Substitutions in a minibinder against a Rhodococcus VOC domain protein

The target was a VOC domain-containing protein from Rhodococcus. Its site combined a largely hydrophobic surface of strands and helices with loops rich in aspartate and glycine.

Target sequence: MGKRTNVIDHVTFIYRKENLDAAQAELSAALGITDWDGPTEFERFGIIQVQSVSAGVELLAPTGDHGFIADYLKEHGEGFFALIYGVENLDKAVRETRARGIEPVLDGDGSPLVIDSMVGGADGGLAHPTWAGKVTVYKEVPLQPVAGLNLYLGEIEAVGN

Starting minibinder, 91 residues: SLAFLADYFKPGWVRGFVKHLREGDREKLRAVAKSAFNVMSTSSAEEFLEEAAEGLGLSEPDDDLIDEVEDAVSDDEEVLRKLRRVLRRRR

Here is the predicted structure of the unmutated complex.
Amino acid sequence: MGKRTNVIDHVTFIYRKENLDAAQAELSAALGITDWDGPTEFERFGIIQVQSVSAGVELLAPTGDHGFIADYLKEHGEGFFALIYGVENLDKAVRETRARGIEPVLDGDGSPLVIDSMVGGADGGLAHPTWAGKVTVYKEVPLQPVAGLNLYLGEIEAVGN
Amino acid sequence: SLAFLADYFKPGWVRGFVKHLREGDREKLRAVAKSAFNVMSTSSAEEFLEEAAEGLGLSEPDDDLIDEVEDAVSDDEEVLRKLRRVLRRRR
């Protein structure tokens, strides 16, 4: 048991809602993925998520025409969105990344913006409803754009990895 | 992922921007504004301006608020271009 560290933990793709099932089927066929979790709807954020934590693939779709994901689709189209690099200790990794001259996205008080998908509430993260007993840690810090990529550092631990 | 960032953290970005502006903390104002606008979509940036205006007690963004936001991101040409596109759409 452990975290996927010093490797890519997962990649995130964005699709229109009507194309999500087809994209999932194509990726399943192409990559042999059989353990998708979802679809899970996060109504507050206007998204649908499907993810295989073990395979490192996450799919997102907007539920409507408004919200960050809907805007992203309008501006960039379907397909690749982000890459999450796995680290052992997120705070340490963020400090080391800053020491190398790469800045994280900041929250409103000016500290690195941490997204914790195991914590509920609008201000504290996202309580993923189906990950209890499957995922023990899921924390991410987005970096400012690096080499044209939406890049995150992620401290992510699933049972049985 | 970045998917939740703008919608999840936009209230905190708005609140932080307004706070730093009121307190005169120019360093944090610039850091937060540049950080947020660099990752926001055009639609989220429009909402940020409306919500920041609301936080300042305004019915809509005024020239002073727009000037403050432009100044805060003024050293990032790409972010400034995004902001100016947002401002043209409001006309």
């Amino acid at each position: 048991m452990g975290k996927r560290t010093n490797v890519i933990d997962h990649v995130t793709f964005i699709y229109r809602k009507e194309n999500l099932d087809a994209a999932q089927a194509e990726l399943s066929a192409a990559l042999g993925i059989t353990d998708w979790d979802g679809p899970t709807e996060f109504e507050r954020f206007g998204i649908i998520q499907v993810q295989s934590v073990s395979a490192g693939v996450e799919l997102l779709a907007p539920t409507g025409d408004h919200g960050f994901i809907a805007d992203y689709l309008k501006e960039h189209g379907e397909g690749f969105f982000a890459l999450i690099y796995g680290v052992e200790n997120l705070d340490k990794a963020v400090r080391e990344t800053r020491a190398r001259g790469i800045e994280p996205v900041l929250d409103g008080d000016g500290s690195p913006l941490v997204i914790d998908s195991m914590v509920g509430g609008a201000d504290g993260g996202l309580a993923h409803p189906t990950w209890a007993g499957k995922v023990t840690v899921y924390k991410e810090v987005p970096l400012q754009p690096v080499a044209g990529l939406n890049l995150y550092l992620g401290e992510i631990e699933a049972v049985g990895n | 992922s970045l998917a939740f960032l703008a919608d999840y953290f936009k209230p905190g970005w708005v609140r932080g921007f307004v706070k730093h502006l009121r307190e005169g903390d120019r360093e944090k104002l610039r850091a937060v504004a540049k950080s947020a606008f660099n990752v926001m979509s055009t639609s989220s940036a429009e909402e940020f301006l409306e919500e920041a205006a609301e936080g300042l007690g305004l019915s809509e963004p005024d020239d002073d608020l727009i000037d403050e936001v432009e100044d805060a991101v003024s050293d990032d040409e790409e972010v400034l271009r995004k902001l100016r596109r947002v401002l043209r759409r409001r006309r």

All structures and binding effects here were predicted by computation, and none was measured. Each round modified the parent sequence, the best design up to that point.

Introducing G12R in round 1 raised predicted binding, and it was kept. In the binder's first helix, Gly12 had only grazed target Gly108, whereas the positively charged arginine formed a salt bridge with target Asp107.

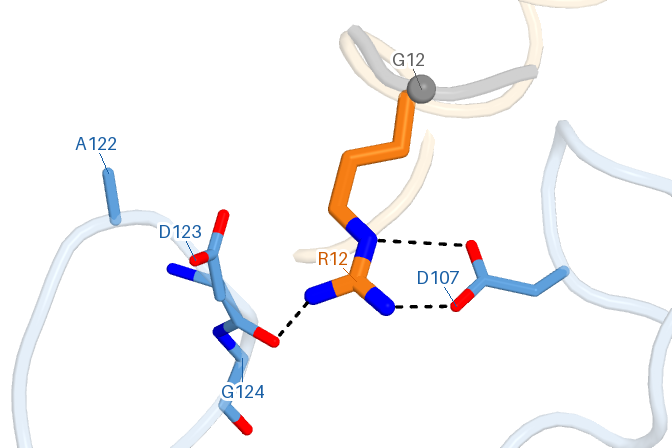
G12R, with the old side chain gray, the new one orange, and target Asp107 and Asp123 among the residues in blue. Here and below, any dashes link polar atoms that lie close in one sampled model; the description keeps to bonds found in a majority of the models.

In round 2, D7W+F9K+R12Q rendered the modelled binder far less potent. Binder Trp7 lost aspartate's hydrogen bond to the target Phe68 backbone, and binder Gln12 lost the salt bridge. Binder Lys9 paired with target Asp107 instead, but gave up phenylalanine's packing against target Ile115 and Gly124. The effects could not be separated.

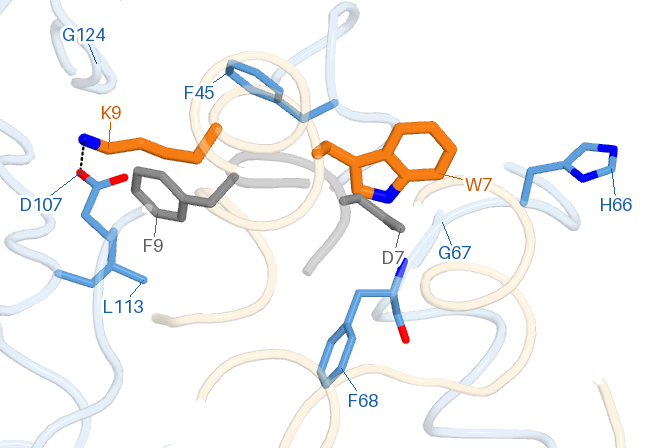
F9K and D7W with target Phe68, Asp107 and Leu113.

With L5M+F9Y+G16A installed, round 3 gave an equivalent binder by prediction, so the parent sequence stood. Binder Met5 reached target Phe45, Ile115 and Ser117, binder Tyr9 hydrogen-bonded to the target Val114 backbone, and binder Ala16 met target Gly108. The binder also shifted and its Asp7 lost contact, possibly offsetting these gains.

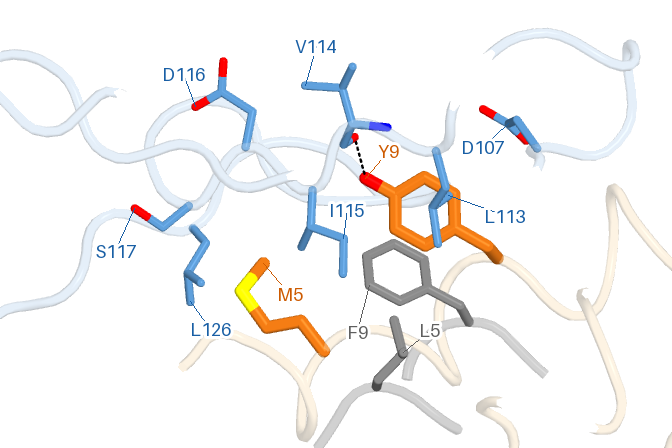
F9Y and L5M with target Val114, Ile115 and Ser117.

As for S1G+D7V+R12K in round 4, the binder ended up with far worse computed binding. Binder residue 1 moved a backbone hydrogen bond from target Tyr138 to Glu58, and binder Val7 left target Gly67 and Phe68 for Phe45. Lysine preserved the salt bridge, which pointed suspicion at the other two substitutions.

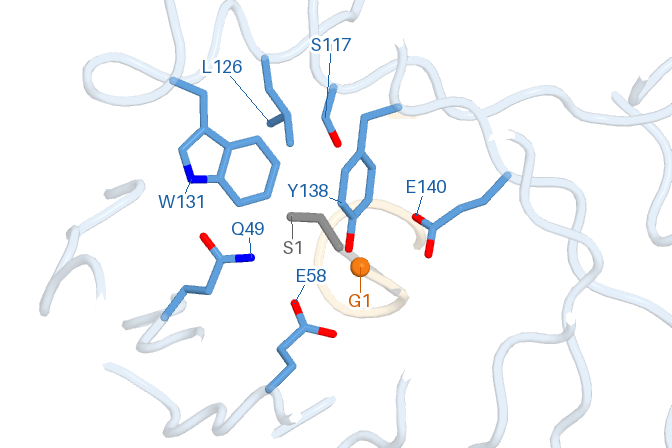
S1G with target Glu58, Tyr138 and Glu140.

Round 5 set F9L+A31L+S43N against the parent sequence, and its predicted binding was inferior. Binder Leu9 held target Leu113 but lost Ile115 and Gly124, suggesting that leucine covered this patch less well than a ring. Binder Leu31 rested against target Leu106, and binder Asn43 retained serine's hydrogen bond to target Asp71.

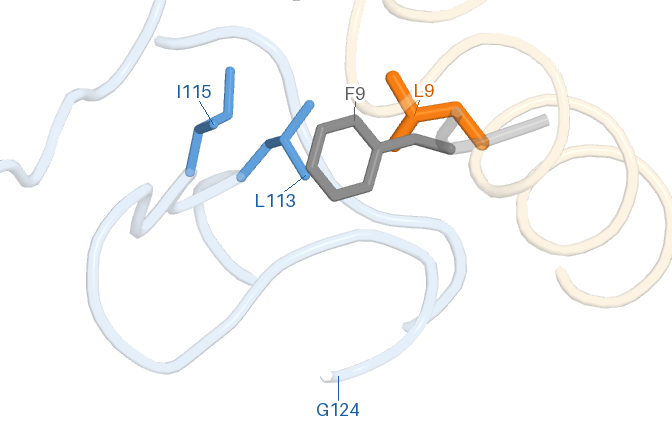
F9L with target Leu113, Ile115 and Gly124.

Introducing F4L+Y8M+R12K in round 6 left predicted binding intact, and the set was not adopted. Binder residue 4 exchanged target Ile47 and Leu126 for Phe81 and Tyr152. Binder Met8 picked up target Gly124 and Leu126, perhaps compensating, while the lysine still paired with target Asp107.

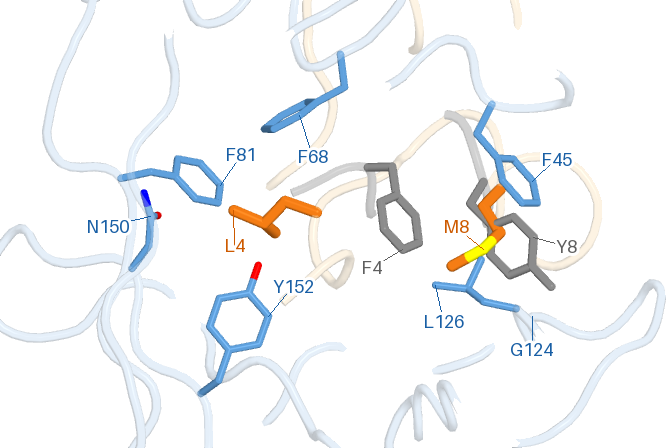
F4L and Y8M with target Phe45, Phe81, Leu126 and Tyr152.

In round 7, R12L rendered the modelled binder neither more nor less potent, and arginine stayed. Leucine lost the salt bridge to target Asp107 and merely brushed Gly108. The gain in round 1 may therefore have owed more to replacing a flexible glycine in a helix than to charge.

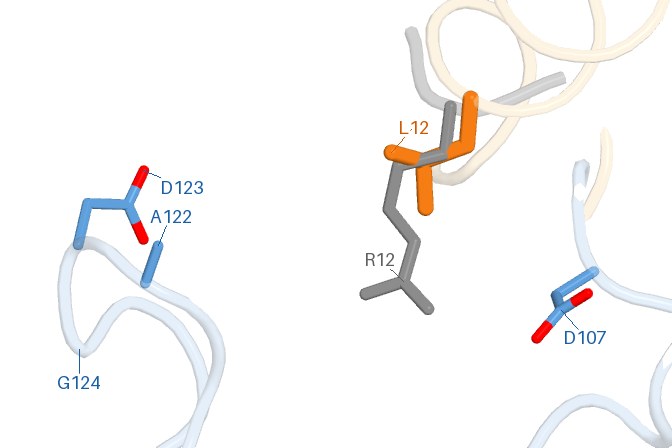
R12L with target Asp107 and Asp123.

With F9Y installed alone, round 8 gave a superior predicted binder, which became the parent sequence. The ring still lay against target Leu113, Ile115 and Gly124, and the residue gained a hydrogen bond to the Gly124 backbone. Tyrosine seemed to suit a hydrophobic patch edged by exposed backbone, although binder Trp13 lost its packing with target Leu113.

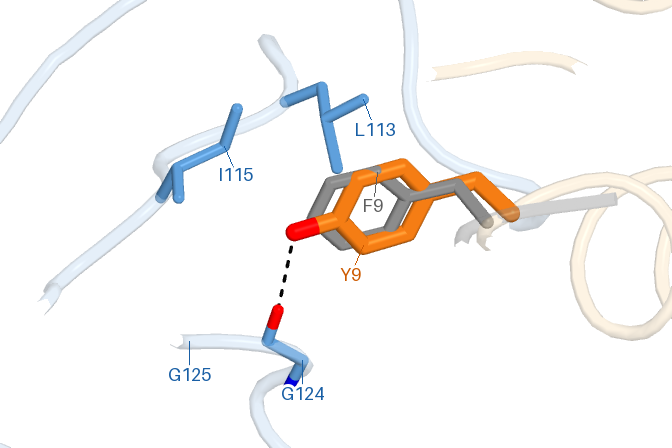
F9Y with target Leu113, Ile115 and Gly124.

As for L5A+Y9R+M40L in round 9, computed binding ended up worse. The binder shifted, and its Ala5 met target Phe45 instead of Leu113 and Pro142. Binder Arg9 gained a salt bridge to target Asp107 but lost Ile115, as lysine had. Binder Leu40 scarcely reached target Phe68.

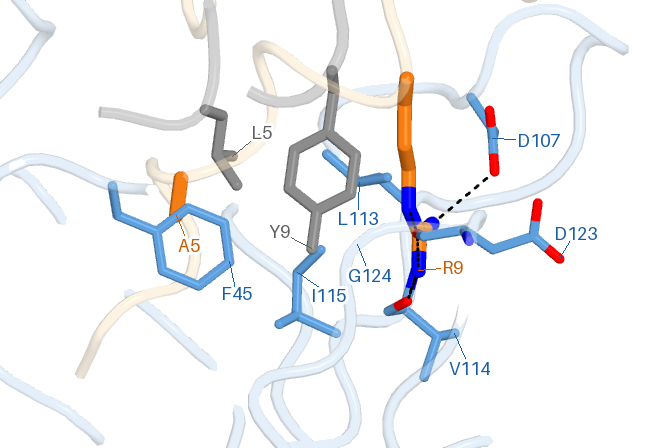
Y9R and L5A with target Phe45, Asp107 and Ile115.

Round 10 compared F4Y+V39M+R88E with the parent sequence; predicted binding was superior, and all three were carried forward. Binder Tyr4 kept target Phe45, Ile47 and Ile69, adding Leu60 and a hydrogen bond to His128. The longer binder Met39 spanned target Val105 and Pro142, while binder residue 88 made no lasting contact before or after. The binder settled differently, its Ser1 gaining backbone hydrogen bonds to target Thr12 and Glu58 as its Asp7 disengaged. No single substitution could be credited.

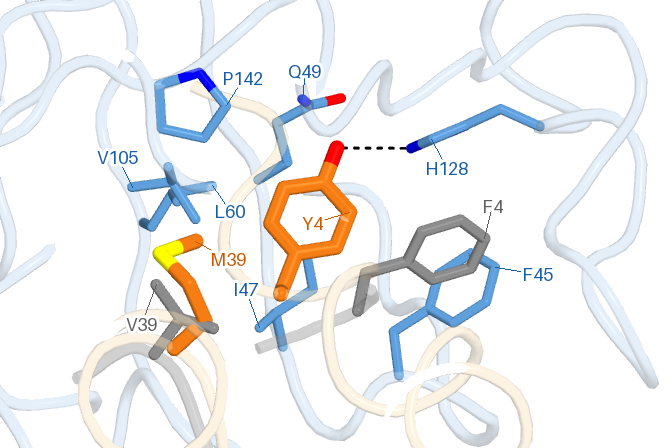
F4Y and V39M, with the old binder overlaid on the new pose, beside target Leu60, Val105, His128 and Pro142.

Introducing Y9F+A31P+V32I+M40F in round 11 sharply lowered predicted binding. Without its hydroxyl, binder residue 9 lost hydrogen bonds to the backbone of target Val114 and Asp116, along with packing against Ile115 and Gly121. The other substituted residues kept their neighbours, though proline may have strained the binder's second helix.

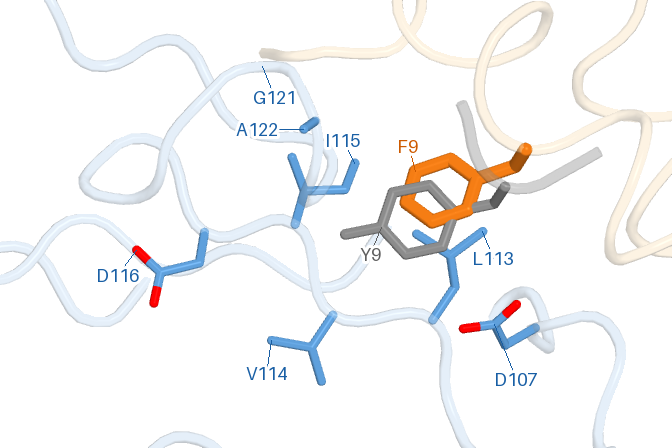
Y9F with target Val114, Ile115 and Asp116.

In round 12, D7E rendered the modelled binder less potent. Binder Asp7 had no stable partner, whereas glutamate touched target Gly67 and hydrogen-bonded to the Phe68 backbone. These added contacts did not explain the decline.

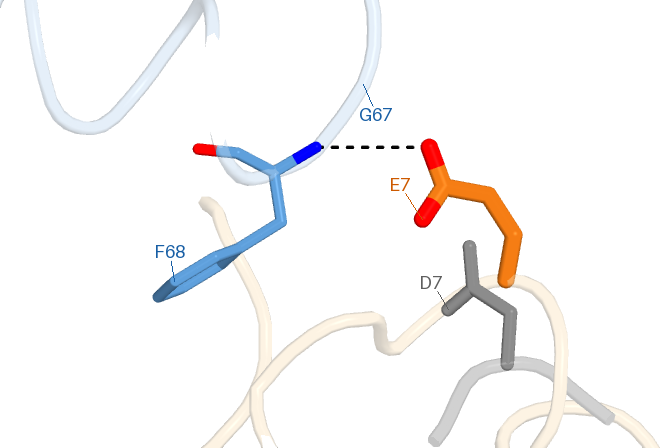
D7E with target Gly67 and Phe68.

With Y4V+Y9I+T42S+R85K installed, round 13 gave a far inferior binder by prediction. Both replaced tyrosines lost their hydrogen bonds, and binder Val4 no longer reached target Phe45, Leu60 or His128, while binder Ile9 retained only target Leu113. Binder residues 42 and 85 also released target Asp71 and Glu75, respectively. The short, branched side chains were probably poor substitutes for the rings.

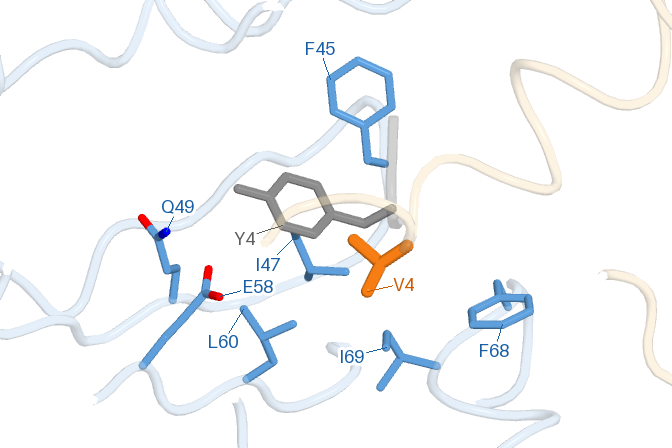
Y4V with target Phe45, Ile47, Leu60 and Ile69.

As for Y8A in round 14, the binder was expected to bind about as well as before, and the parent sequence was retained. Alanine gave up target Arg44 and Phe45 and met Leu126, suggesting that this ring was dispensable.

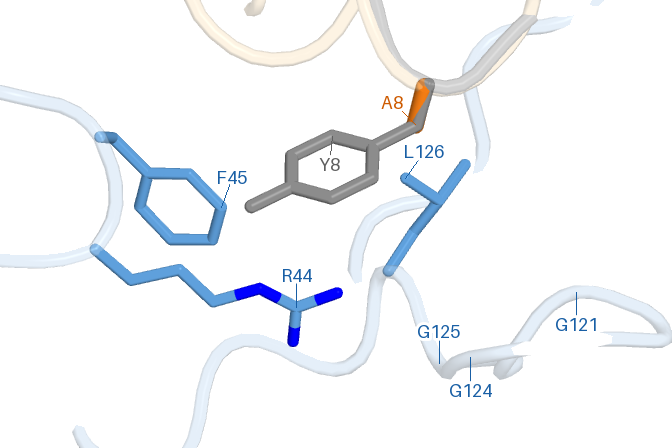
Y8A with target Arg44, Phe45 and Leu126.

Round 15 set S41Q against the parent sequence, and computed binding was far inferior. This binder loop residue moved from target Gly67 to Phe68 and Asp71. Meanwhile, binder Ser1 lost packing with target Phe81 and a hydrogen bond to Tyr152, and binder Leu2 lost target Tyr138. The larger side chain may have unseated the binder's N-terminus indirectly.

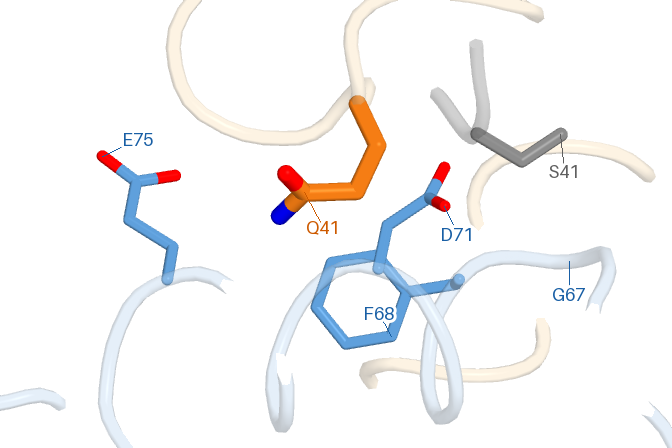
S41Q with target Gly67, Phe68 and Asp71.

Introducing L2G in round 16 left predicted binding intact, and leucine stayed. Glycine shed the packing against target Ile115, Ser117 and Tyr138 through Glu140, but kept the backbone hydrogen bond to Glu140. The main chain apparently mattered more here than the side chain.

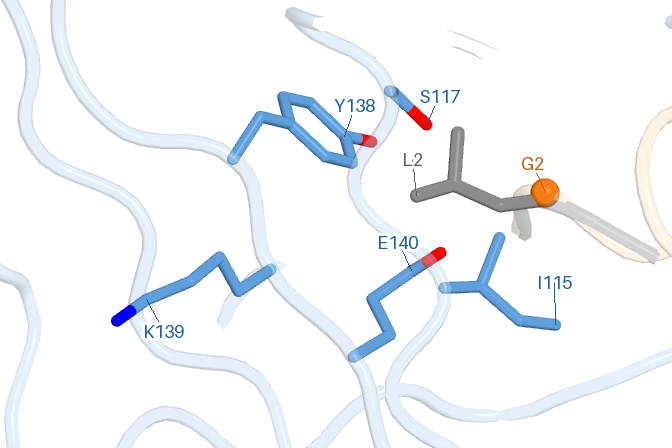
L2G with target Ile115, Tyr138 and Glu140.

In round 17, L5A+Y8A+N38I+T42L rendered the modelled binder more potent, and the set was kept. Binder Ala5 retained target Phe45 but lost Ile115 and Ser117, and binder Ala8 only skimmed the surface. Binder Ile38 packed against target Gln144, which asparagine had hardly touched. Binder Leu42 kept a backbone hydrogen bond to target Asp71 and replaced threonine's side-chain bond with packing. Alanine's preference for helices and the new packing may both have helped.

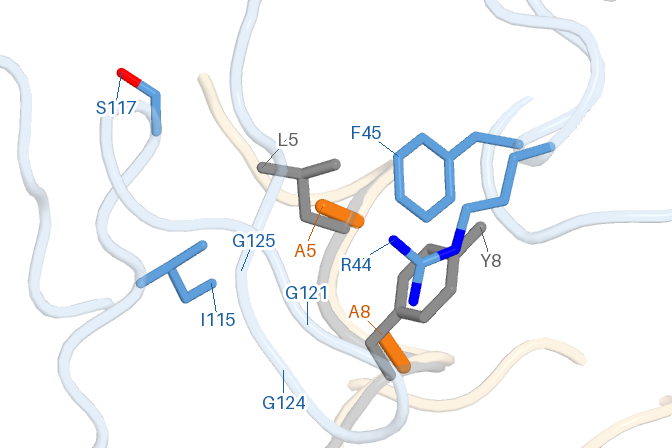
Y8A and L5A with target Arg44, Phe45, Ile115 and Ser117.

The round 17 design was the best overall, with far better predicted binding than the start and a confidently modelled interface. It carried F4Y+L5A+Y8A+F9Y+G12R+N38I+V39M+T42L+R88E.

Final sequence: SLAYAADAYKPRWVRGFVKHLREGDREKLRAVAKSAFIMMSLSSAEEFLEEAAEGLGLSEPDDDLIDEVEDAVSDDEEVLRKLRRVLERRR

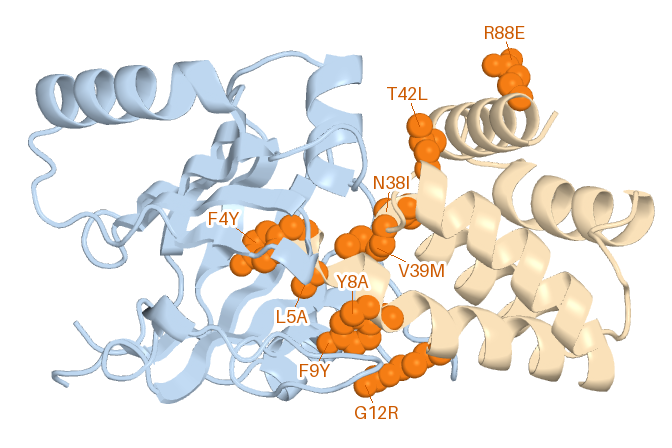
The whole final complex, with the target pale blue, the binder pale orange and side chains that differ from the start as orange spheres.

The predictions favored two tyrosines on the binder's first helix, each combining hydrophobic packing with hydrogen bonding. In the final complex, binder Tyr9 covered target Leu113 and Ile115 and bonded to the backbone of Val114 and Gly125. Binder Tyr4, whose benefit was never isolated, sat among target Phe45, Ile47, Leu60, Ile69 and Leu126 and bonded to Gln49.

Around these, the favored designs kept binder Ser1 and the backbone of residue 2 against the target's strands, and binder Trp13, His20 and Ser35 along the target loop from Leu106 to Gly108. They had methionine at binder position 39, over target Val105 and Pro142, and a small serine at 41. Binder position 12 accepted arginine or leucine, both preferable to glycine by inference, and positions 2, 5 and 8 could do without bulk.

The predictions argued against glutamine at binder position 41 and glutamate at 7, despite the contacts they added. Less directly, from combined substitutions, they disfavored charged or aliphatic residues at 9, valine at 4, glycine at 1, hydrophobic residues at 7 and proline within the second helix.